The site on the YjbR protein of Jiangella alkaliphila poses a problem of mixed chemistry. Methionines and phenylalanines offer a greasy surface, but they lie among arginines and a lysine, on strands and loops with exposed backbone groups. A binder has to cover the nonpolar parts without burying charges or hydrogen-bonding groups unpaired. The binder here is a helical miniprotein of 76 residues. All structures and effects on binding below come from a structure prediction model, and none from a laboratory test.

Target sequence: MVDRTAGALYEDIEDRLLADRGVERSTMMGFPCLRLRGRFFASFDAQADALVIKLPRQRVRELIGEGLGEPFAPAGRVFREWVSLPIASVDAWDQLADEARRFARLHESAS

Starting binder: QDLFEDLKLSNENSAYEIMEEILEAMEQSGSSKFSRDQFEKIKALYDKALDRLDKGSKFYKFLARSRRAWIREQLQ

A model of the two together, with the target as the first chain:
């Protein structure tokens, strides 16, 4: 069995999430990024082979403190509402991407 | 005395704040296409952020690439 690349694993998650009518492809600061009715929530960093997701700042800090995520800093500046999840954390990717979608949905309903 | 370094950090922090405004403005659209007014607002924010930054800095290059890619996407 050939090991799958991080990009291929992300594409599986992306395809599943795009089945949600409110989810569409877009771009976040030059990265491919999914939006739920306008709210960014999931992206992929090909240079780091990592899923990148948007979550509340406290949750981002928790994931980094647990060692599951890393700071997302593509230009040397830490994005405080985003966390990078490298391939070593792939077992958590589906659940965390769903968490990010739920956060985007709750934030969208507040408007 | 690190006044020069403090000014550079302040400018980068200001540009980062403007980048957050860009992202919020993009999220307000609710769709993949932006109206003329939304496009002009976002472009102005990009230009404002880039004005704060040294053109040789990593953050300048990042935002400049992002602006070019975003404009290209909107024209399609």
């Amino acid at each position: 069995m050939v090991d799958r690349t991080a990009g291929a694993l992300y594409e599986d998650i992306e395809d599943r999430l795009l089945a949600d009518r409110g989810v569409e492809r877009s771009t976040m600061m030059g990265f491919p990024c999914l939006r739920l009715r306008g709210r960014f929530f999931a992206s992929f960093d090909a240079q780091a082979d990592a899923l990148v997701i948007k979550l509340p700042r406290q949750r981002v800090r928790e994931l980094i403190g647990e060692g599951l995520g890393e700071p997302f800093a593509p230009a040397g500046r830490v994005f405080r509402e985003w966390v990078s999840l490298p391939i070593a954390s792939v077992d958590a990717w589906d659940q965390l991407a769903d968490e990010a979608r739920r956060f985007a949905r709750l934030h969208e309903s507040a408007s | 005395q690190d006044l020069f370094e403090d000014l550079k950090l302040s400018n980068e922090n200001s540009a980062y704040e403007i980048m957050e405004e860009i992202l919020e403005a993009m999220e307000q659209s609710g769709s993949s296409k932006f109206s003329r007014d939304q496009f002009e607002k976002i472009k102005a924010l990009y230009d404002k952020a880039l004005d704060r930054l040294d053109k040789g800095s990593k953050f300048y290059k990042f935002l400049a690439r992002s602006r070019r890619a975003w404009i290209r996407e909107q024209l399609q």

The binder meets the target with helix 1, the loop after it and helix 3. Each round applies a set of swaps to the reference, the best design up to that point, which is initially the starting binder.

Round 1 tries Y16D/M19W/F62M, which is expected to hurt badly. In helix 3, the binder's Phe62 lies against the target's Met29, Phe31, Pro74, Ala75 and Phe79, and methionine loses touch with both phenylalanines. In helix 1, Asp16 gains salt bridges to the target's Arg57 and Arg80, and Trp19 reaches its Met28, but the binder's Ile22 and Leu23 leave the target's Met29. The new contacts apparently cannot repay the lost nonpolar packing.

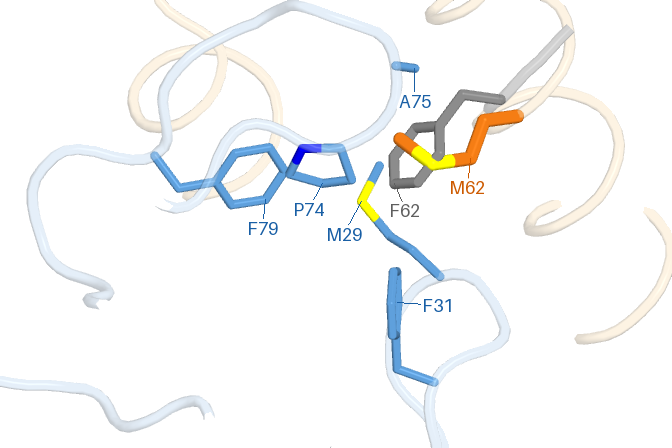
F62M beside the target's Met29, Phe31, Pro74, Ala75 and Phe79, with the old side chain gray, the new one orange and target residues blue. These views use one predicted model apiece and draw its polar contacts as dashes; the discussion ignores those that don't recur across predictions.

In round 2, Q28E/S31T/S66A is expected to make little difference. Binder residue 31, in the loop, bonds to the target's Arg35 through its backbone, which threonine does equally well. Ala66 rests on the target's Met29 as serine did, and Glu28 only grazes its Ser109. The starting binder remains the reference.

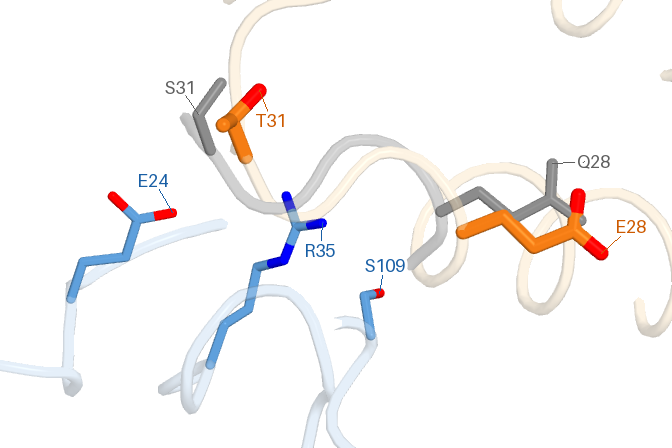
S31T and Q28E with the target's Glu24, Arg35 and Ser109.

Round 3 brings N13M/L23F/K58R, and this set is expected to hurt a great deal. Met13 cannot replace asparagine's hydrogen bond to the target's Arg77. Phe23 turns to the target's Met28 and Trp82, away from Met29 and Phe40 where leucine sat, and Arg58 loses lysine's contact with its Ala75. The binder's Glu20 also drops its salt bridge to the target's Arg57, so the larger ring may be displacing helix 1.

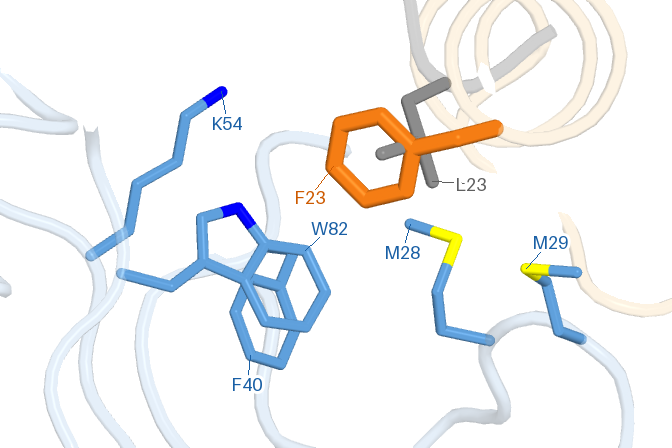
L23F among the target's Met28, Met29, Phe40, Lys54 and Trp82.

M26Q/K58A/S66G, in round 4, is expected to help. Gln26 keeps methionine's backbone hydrogen bond to the target's Arg35 and its contact with Phe40. Ala58 and Gly66 shrink the face of helix 3 and only brush the target. The binder's Glu73 gains a hydrogen bond to the target's Ser26, while Tyr16 moves its bond from the backbone of the target's Arg80 to that of Val78. Helix 3 may be seating better, though no swap can be credited alone. This design becomes the reference.

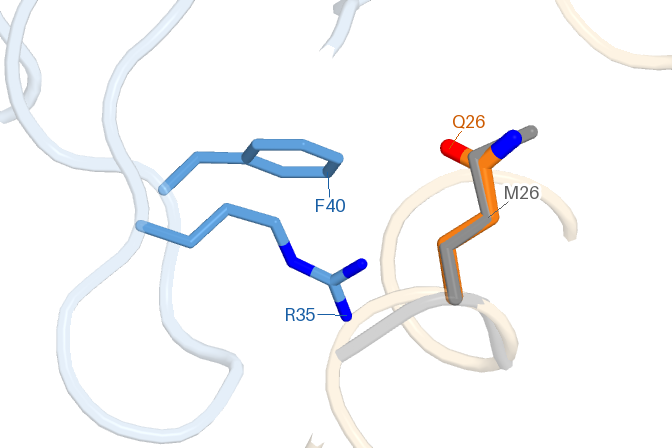
M26Q next to the target's Arg35 and Phe40.

Round 5 tests E20Y/S32A/R65P, which is expected to hurt severely. The model cannot place this binder reliably, so only the old contacts offer clues. Ser32 bonded to the target's Glu24 through its backbone, Glu20 lay at the edge of its Arg57, and Arg65 had no lasting partner. Proline at 65 is a natural suspect because it disrupts helical hydrogen bonding, here close to the binder's Phe62.

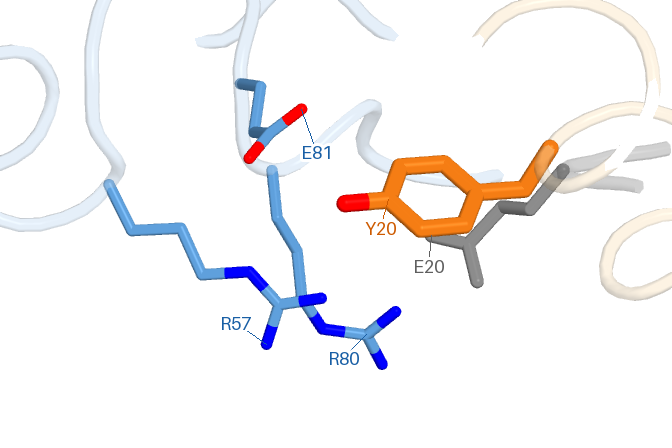
E20Y laid onto the reference pose, near the target's Arg57, Arg80 and Glu81.

With E12R/S31A/F59L, round 6 is expected to hurt. Ala31 retains the backbone bond to the target's Arg35. Leu59, however, gives up the ring's contact with the target's Arg77, and the binder's Phe62 slips off the target's Phe79. Arg12 puts positive charge near that same arginine and finds no partner. An aromatic face probably suits the flat guanidinium group better than leucine does.

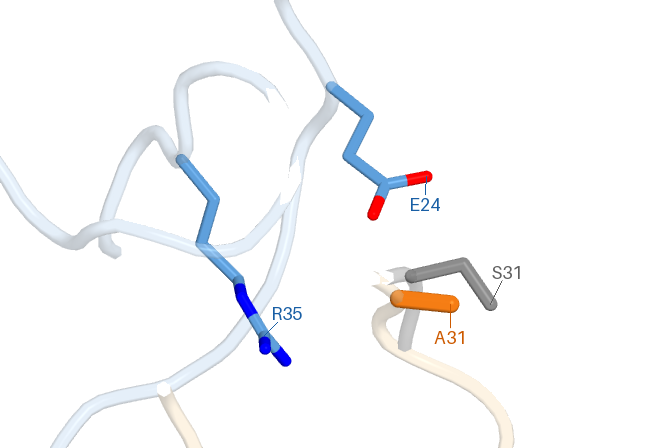
S31A with the target's Glu24 and Arg35.

The swaps in round 7, Y16E/I22W/A58M, are expected to hurt heavily, and no dependable complex emerges. The binder's Tyr16 lay against the target's Arg77 and bonded to the Val78 backbone, while Ile22 touched the target's Met29. Glutamate removes the ring, and tryptophan and methionine add bulk at the interface, so both lost packing and crowding are plausible causes.

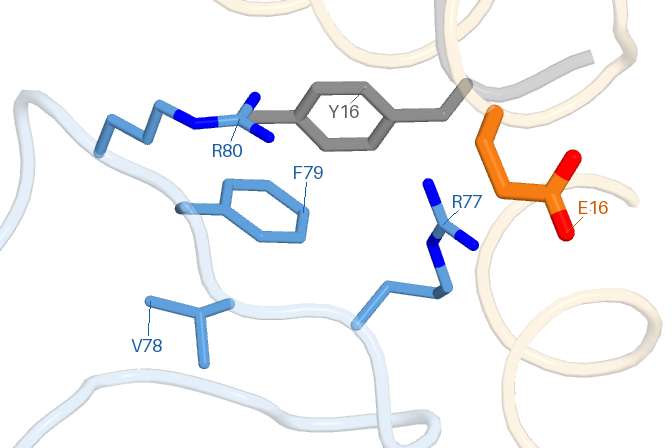
Y16E laid onto the reference pose, by the target's Arg77, Val78, Phe79 and Arg80.

Round 8 makes E20F/Q28E/Y46V and is expected to hurt sharply, with the binding position left uncertain. Glu28 was tolerated in round 2, which points to the other swaps. Phe20 removes an acid near the target's Arg57. Tyr46 reached from helix 2 to the target's Met29, a distance that valine probably cannot span.

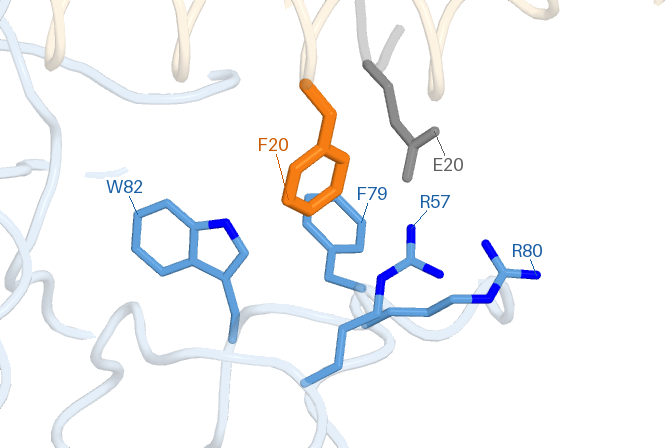
E20F laid onto the reference pose, with the target's Arg57, Phe79, Arg80 and Trp82.

Round 9 introduces N13D/Y16F/G30P, a combination expected to help. Asp13 turns a hydrogen bond with the target's Arg77 into a salt bridge. Phe16 gives up the hydroxyl's bond to the target's Val78 but lies against both Arg77 and Phe79. In the loop, Pro30 trades glycine's backbone bond to the target's Ser111 for contact with its Arg37, and may stiffen the turn. Charge pairing and packing plausibly share the gain, and all three swaps pass into the new reference.

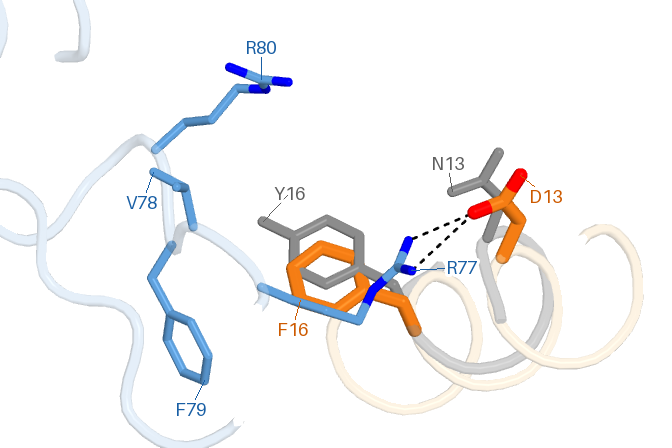
Y16F and N13D alongside the target's Arg77, Val78, Phe79 and Arg80.

For round 10 the set is E27D/F62V/E73T. It is expected to hurt greatly, and the model settles on no trustworthy pose. The binder's Glu27 formed salt bridges with the target's Arg39 and Lys54 and bonded to the Phe40 backbone, an arrangement that the shorter aspartate may not reach. Valine covers much less of the nonpolar patch than Phe62 did, and threonine probably falls short of Glu73's partners, the target's Ser26 and Thr27.

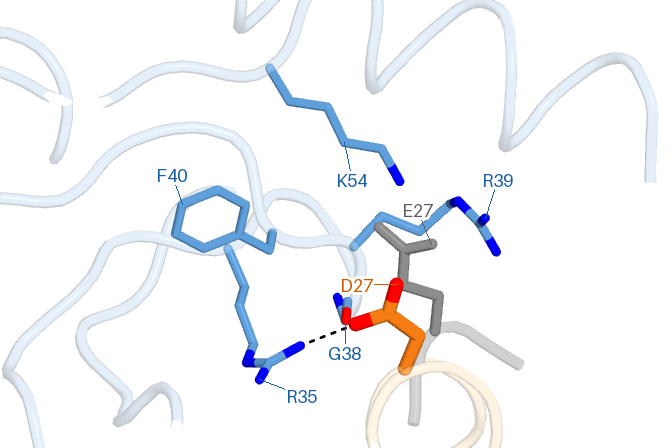
E27D with the target's Arg35, Gly38, Arg39, Phe40 and Lys54.

Q28I/L63I/E73A follows in round 11 and is expected to hurt considerably. Ala73 loses the hydrogen bonds to the target's Ser26 and Thr27, while Ile28 and Ile63 make only glancing contact. The binder's Gln26 also leaves the target's Arg35 and Phe40, and Ile22 leaves its Met29. Glu73 may therefore be an anchor that keeps the rest aligned.

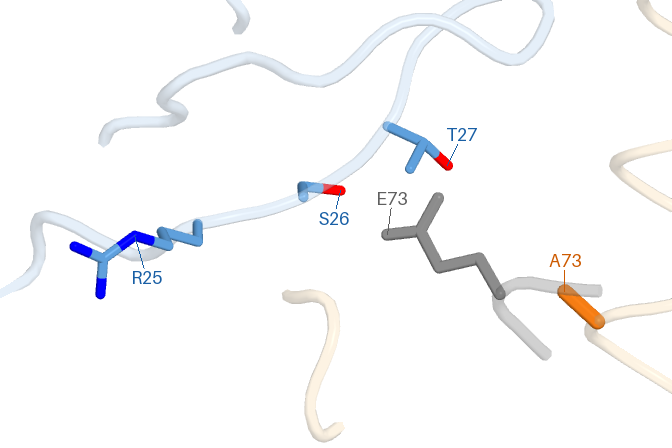
E73A opposite the target's Arg25, Ser26 and Thr27.

Round 12, S29N/Y46I/E73K, is expected to hurt badly and yields no credible placement. Lysine cannot accept the hydrogen bonds that Glu73 took from the target's Ser26 and Thr27, and it brings positive charge near the target's Arg25. Ile46 removes the ring that reached the target's Met29, and Asn29 could disturb the loop backbone that bonds to its Arg35.

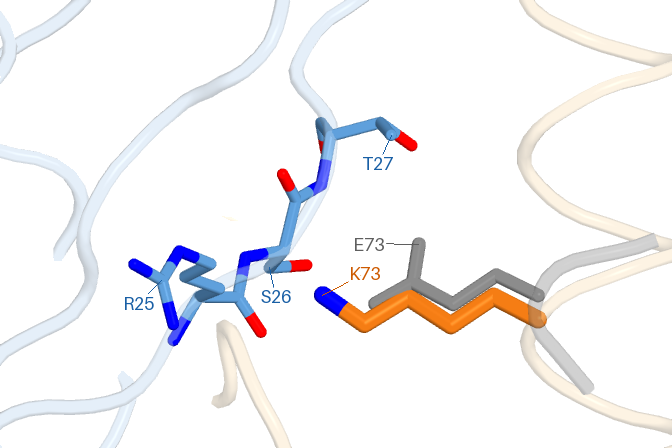
E73K laid onto the reference pose, facing the target's Arg25, Ser26 and Thr27.

In round 13, M19S/Q28E/S31T is expected to leave binding about the same. Ser19 hardly reaches the target's Met29 and Phe79, which methionine covered, but the binder's Leu63 and Leu23 respectively move onto them and may compensate. Glu28 has no steady partner, and Thr31 keeps the backbone bond to the target's Arg35. The reference is unchanged.

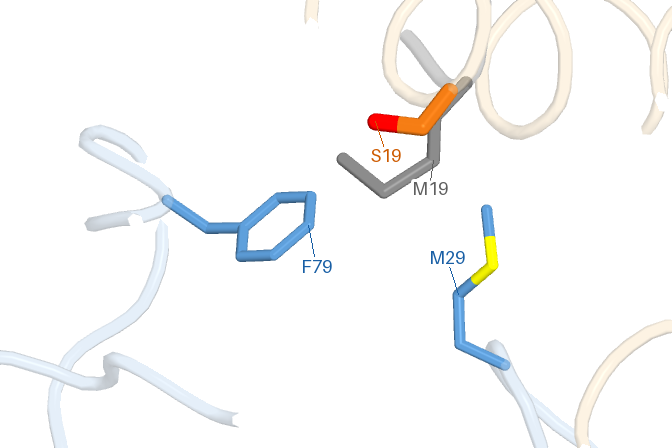
M19S beside the target's Met29 and Phe79.

Round 14 applies F16D/P30E/F59Y, which is expected to hurt. Asp16 forms a salt bridge with the target's Arg77 but abandons its Phe79. Tyr59 still lies against that arginine, and Glu30 keeps the contact with the target's Arg37 while adding a backbone bond to Gly38. The missing ring at 16 is the likeliest cause, since the binder's Asp13 already supplies a countercharge there.

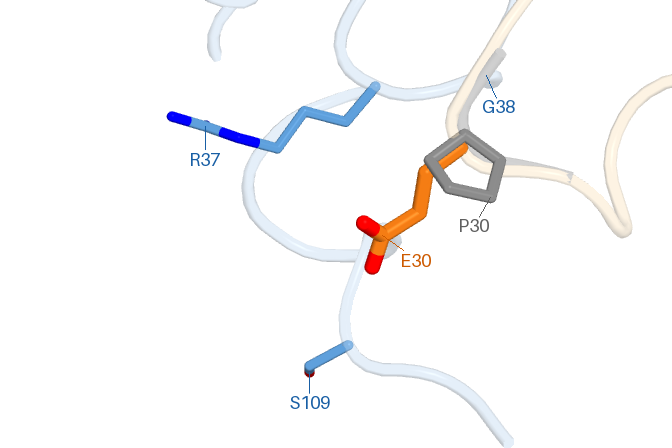
P30E near the target's Arg37, Gly38 and Ser109.

I22W/P30W/S32A, the set in round 15, is expected to hurt severely, and the model offers no firm pose. Tryptophan may be too large to replace Ile22 against the target's Met29, or Pro30 against its Arg37. Ala32 also removes the hydroxyl that bonded to the target's Glu24. I22W and S32A each appeared in an earlier unplaced design, but neither is tested alone.

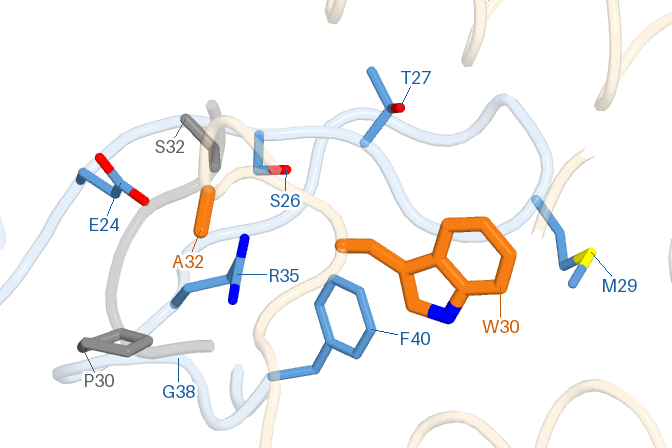
P30W and S32A laid onto the reference pose, with the target's Glu24, Ser26, Thr27, Met29, Arg35, Gly38 and Phe40.

Round 16 uses L23M/F34L/G66S and is expected to have no real effect. Flexible Met23 keeps leucine's contact with the target's Met29 and extends to Met28 and Phe79. Leu34 loses only a faint contact with the target's Arg35. Ser66 returns to the target's Met29 without evident cost, suggesting that glycine there is not essential. None of these swaps is kept.

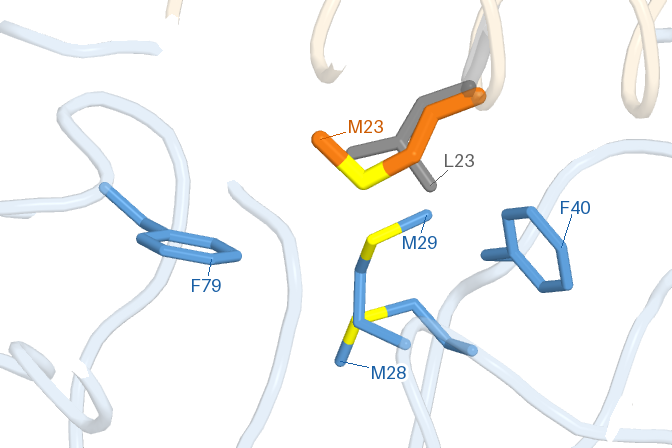
L23M among the target's Met28, Met29, Phe40 and Phe79.

In round 17, E27L/P30I/A69V is expected to hurt a great deal, with no reliable complex to inspect. Leucine can make neither Glu27's salt bridges to the target's Arg39 and Lys54 nor its bond to the Phe40 backbone, which could well explain the result. Ile30 may also reshape the loop, and Val69 adds bulk near the target's Thr27 and Gly30.

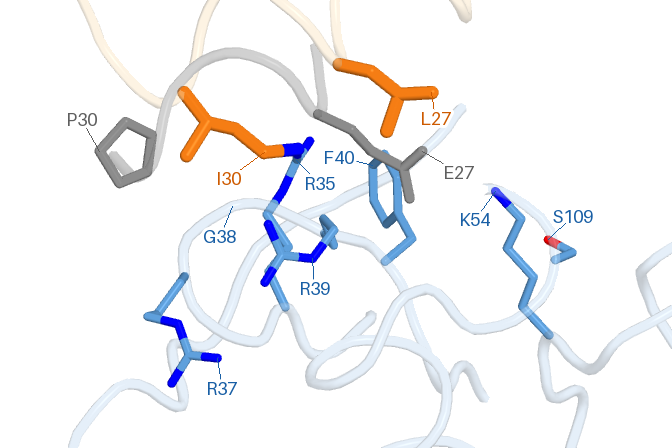
E27L and P30I laid onto the reference pose, with the target's Arg35, Arg37, Gly38, Arg39, Phe40, Lys54 and Ser109.

Round 18 tries M19V/P30A/L63I, which is expected neither to help nor to hurt. Val19 still touches the target's Met29 and Phe79, Ala30 still meets its Arg37, and Ile63 sits more firmly on Met29. The binder's Leu23 gains contacts as Ile22 and Phe62 lose some, so the packing seems merely redistributed. Tolerance of Ile63 here shifts suspicion in round 11 toward E73A or Q28I.

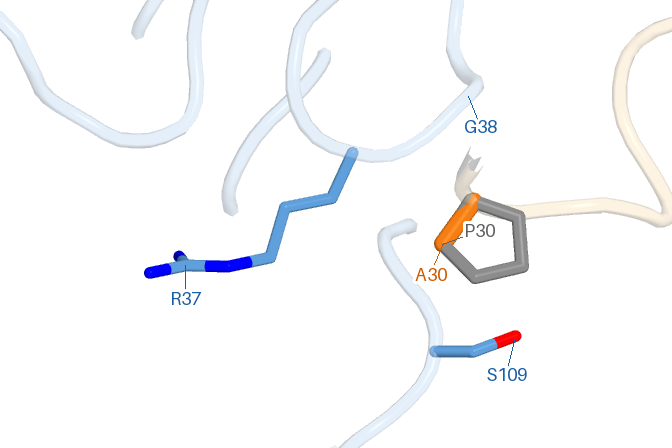
P30A by the target's Arg37, Gly38 and Ser109.

The best design overall is the reference from round 9, which carries N13D/Y16F/M26Q/G30P/K58A/S66G. Its interface is modelled with confidence, and it is expected to bind better than the starting binder.

Final binder: QDLFEDLKLSNEDSAFEIMEEILEAQEQSPSSKFSRDQFEKIKALYDKALDRLDKGSAFYKFLARGRRAWIREQLQ

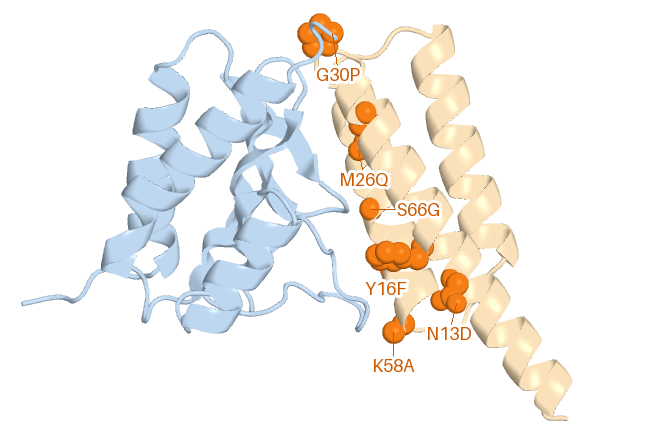
The final complex, with the target pale blue, the binder pale orange and the side chains that differ from the start as orange spheres.

The predictions favor a nonpolar center held between acidic anchors, although every position is judged from grouped swaps. At the center, the binder's Phe62 covers the target's Met29, Phe31, Pro74, Ala75 and Phe79, with Ile22, Leu23 and Tyr46 also surrounding Met29. The target's Arg77 is best served by aspartate at binder position 13 and aromatic rings at 16 and 59. Glutamate is favored at 27, facing the target's Arg39, Lys54 and Phe40 backbone, and at 73, facing its Ser26 and Thr27.

The binder's loop holds the target's Arg35 through backbone bonds and its Glu24 through Ser32, and proline or alanine fits at 30. Position 19 tolerates smaller side chains, 23 accepts methionine, 28 glutamate and 31 threonine, and several small residues fit at 66. The predictions argue against replacing the rings at 46, 59 and 62 with aliphatic side chains, putting an acid at 16, or altering the glutamates at 27 and 73. They also disfavor large aromatics at 19, 20, 22, 23 and 30, and proline within helix 3.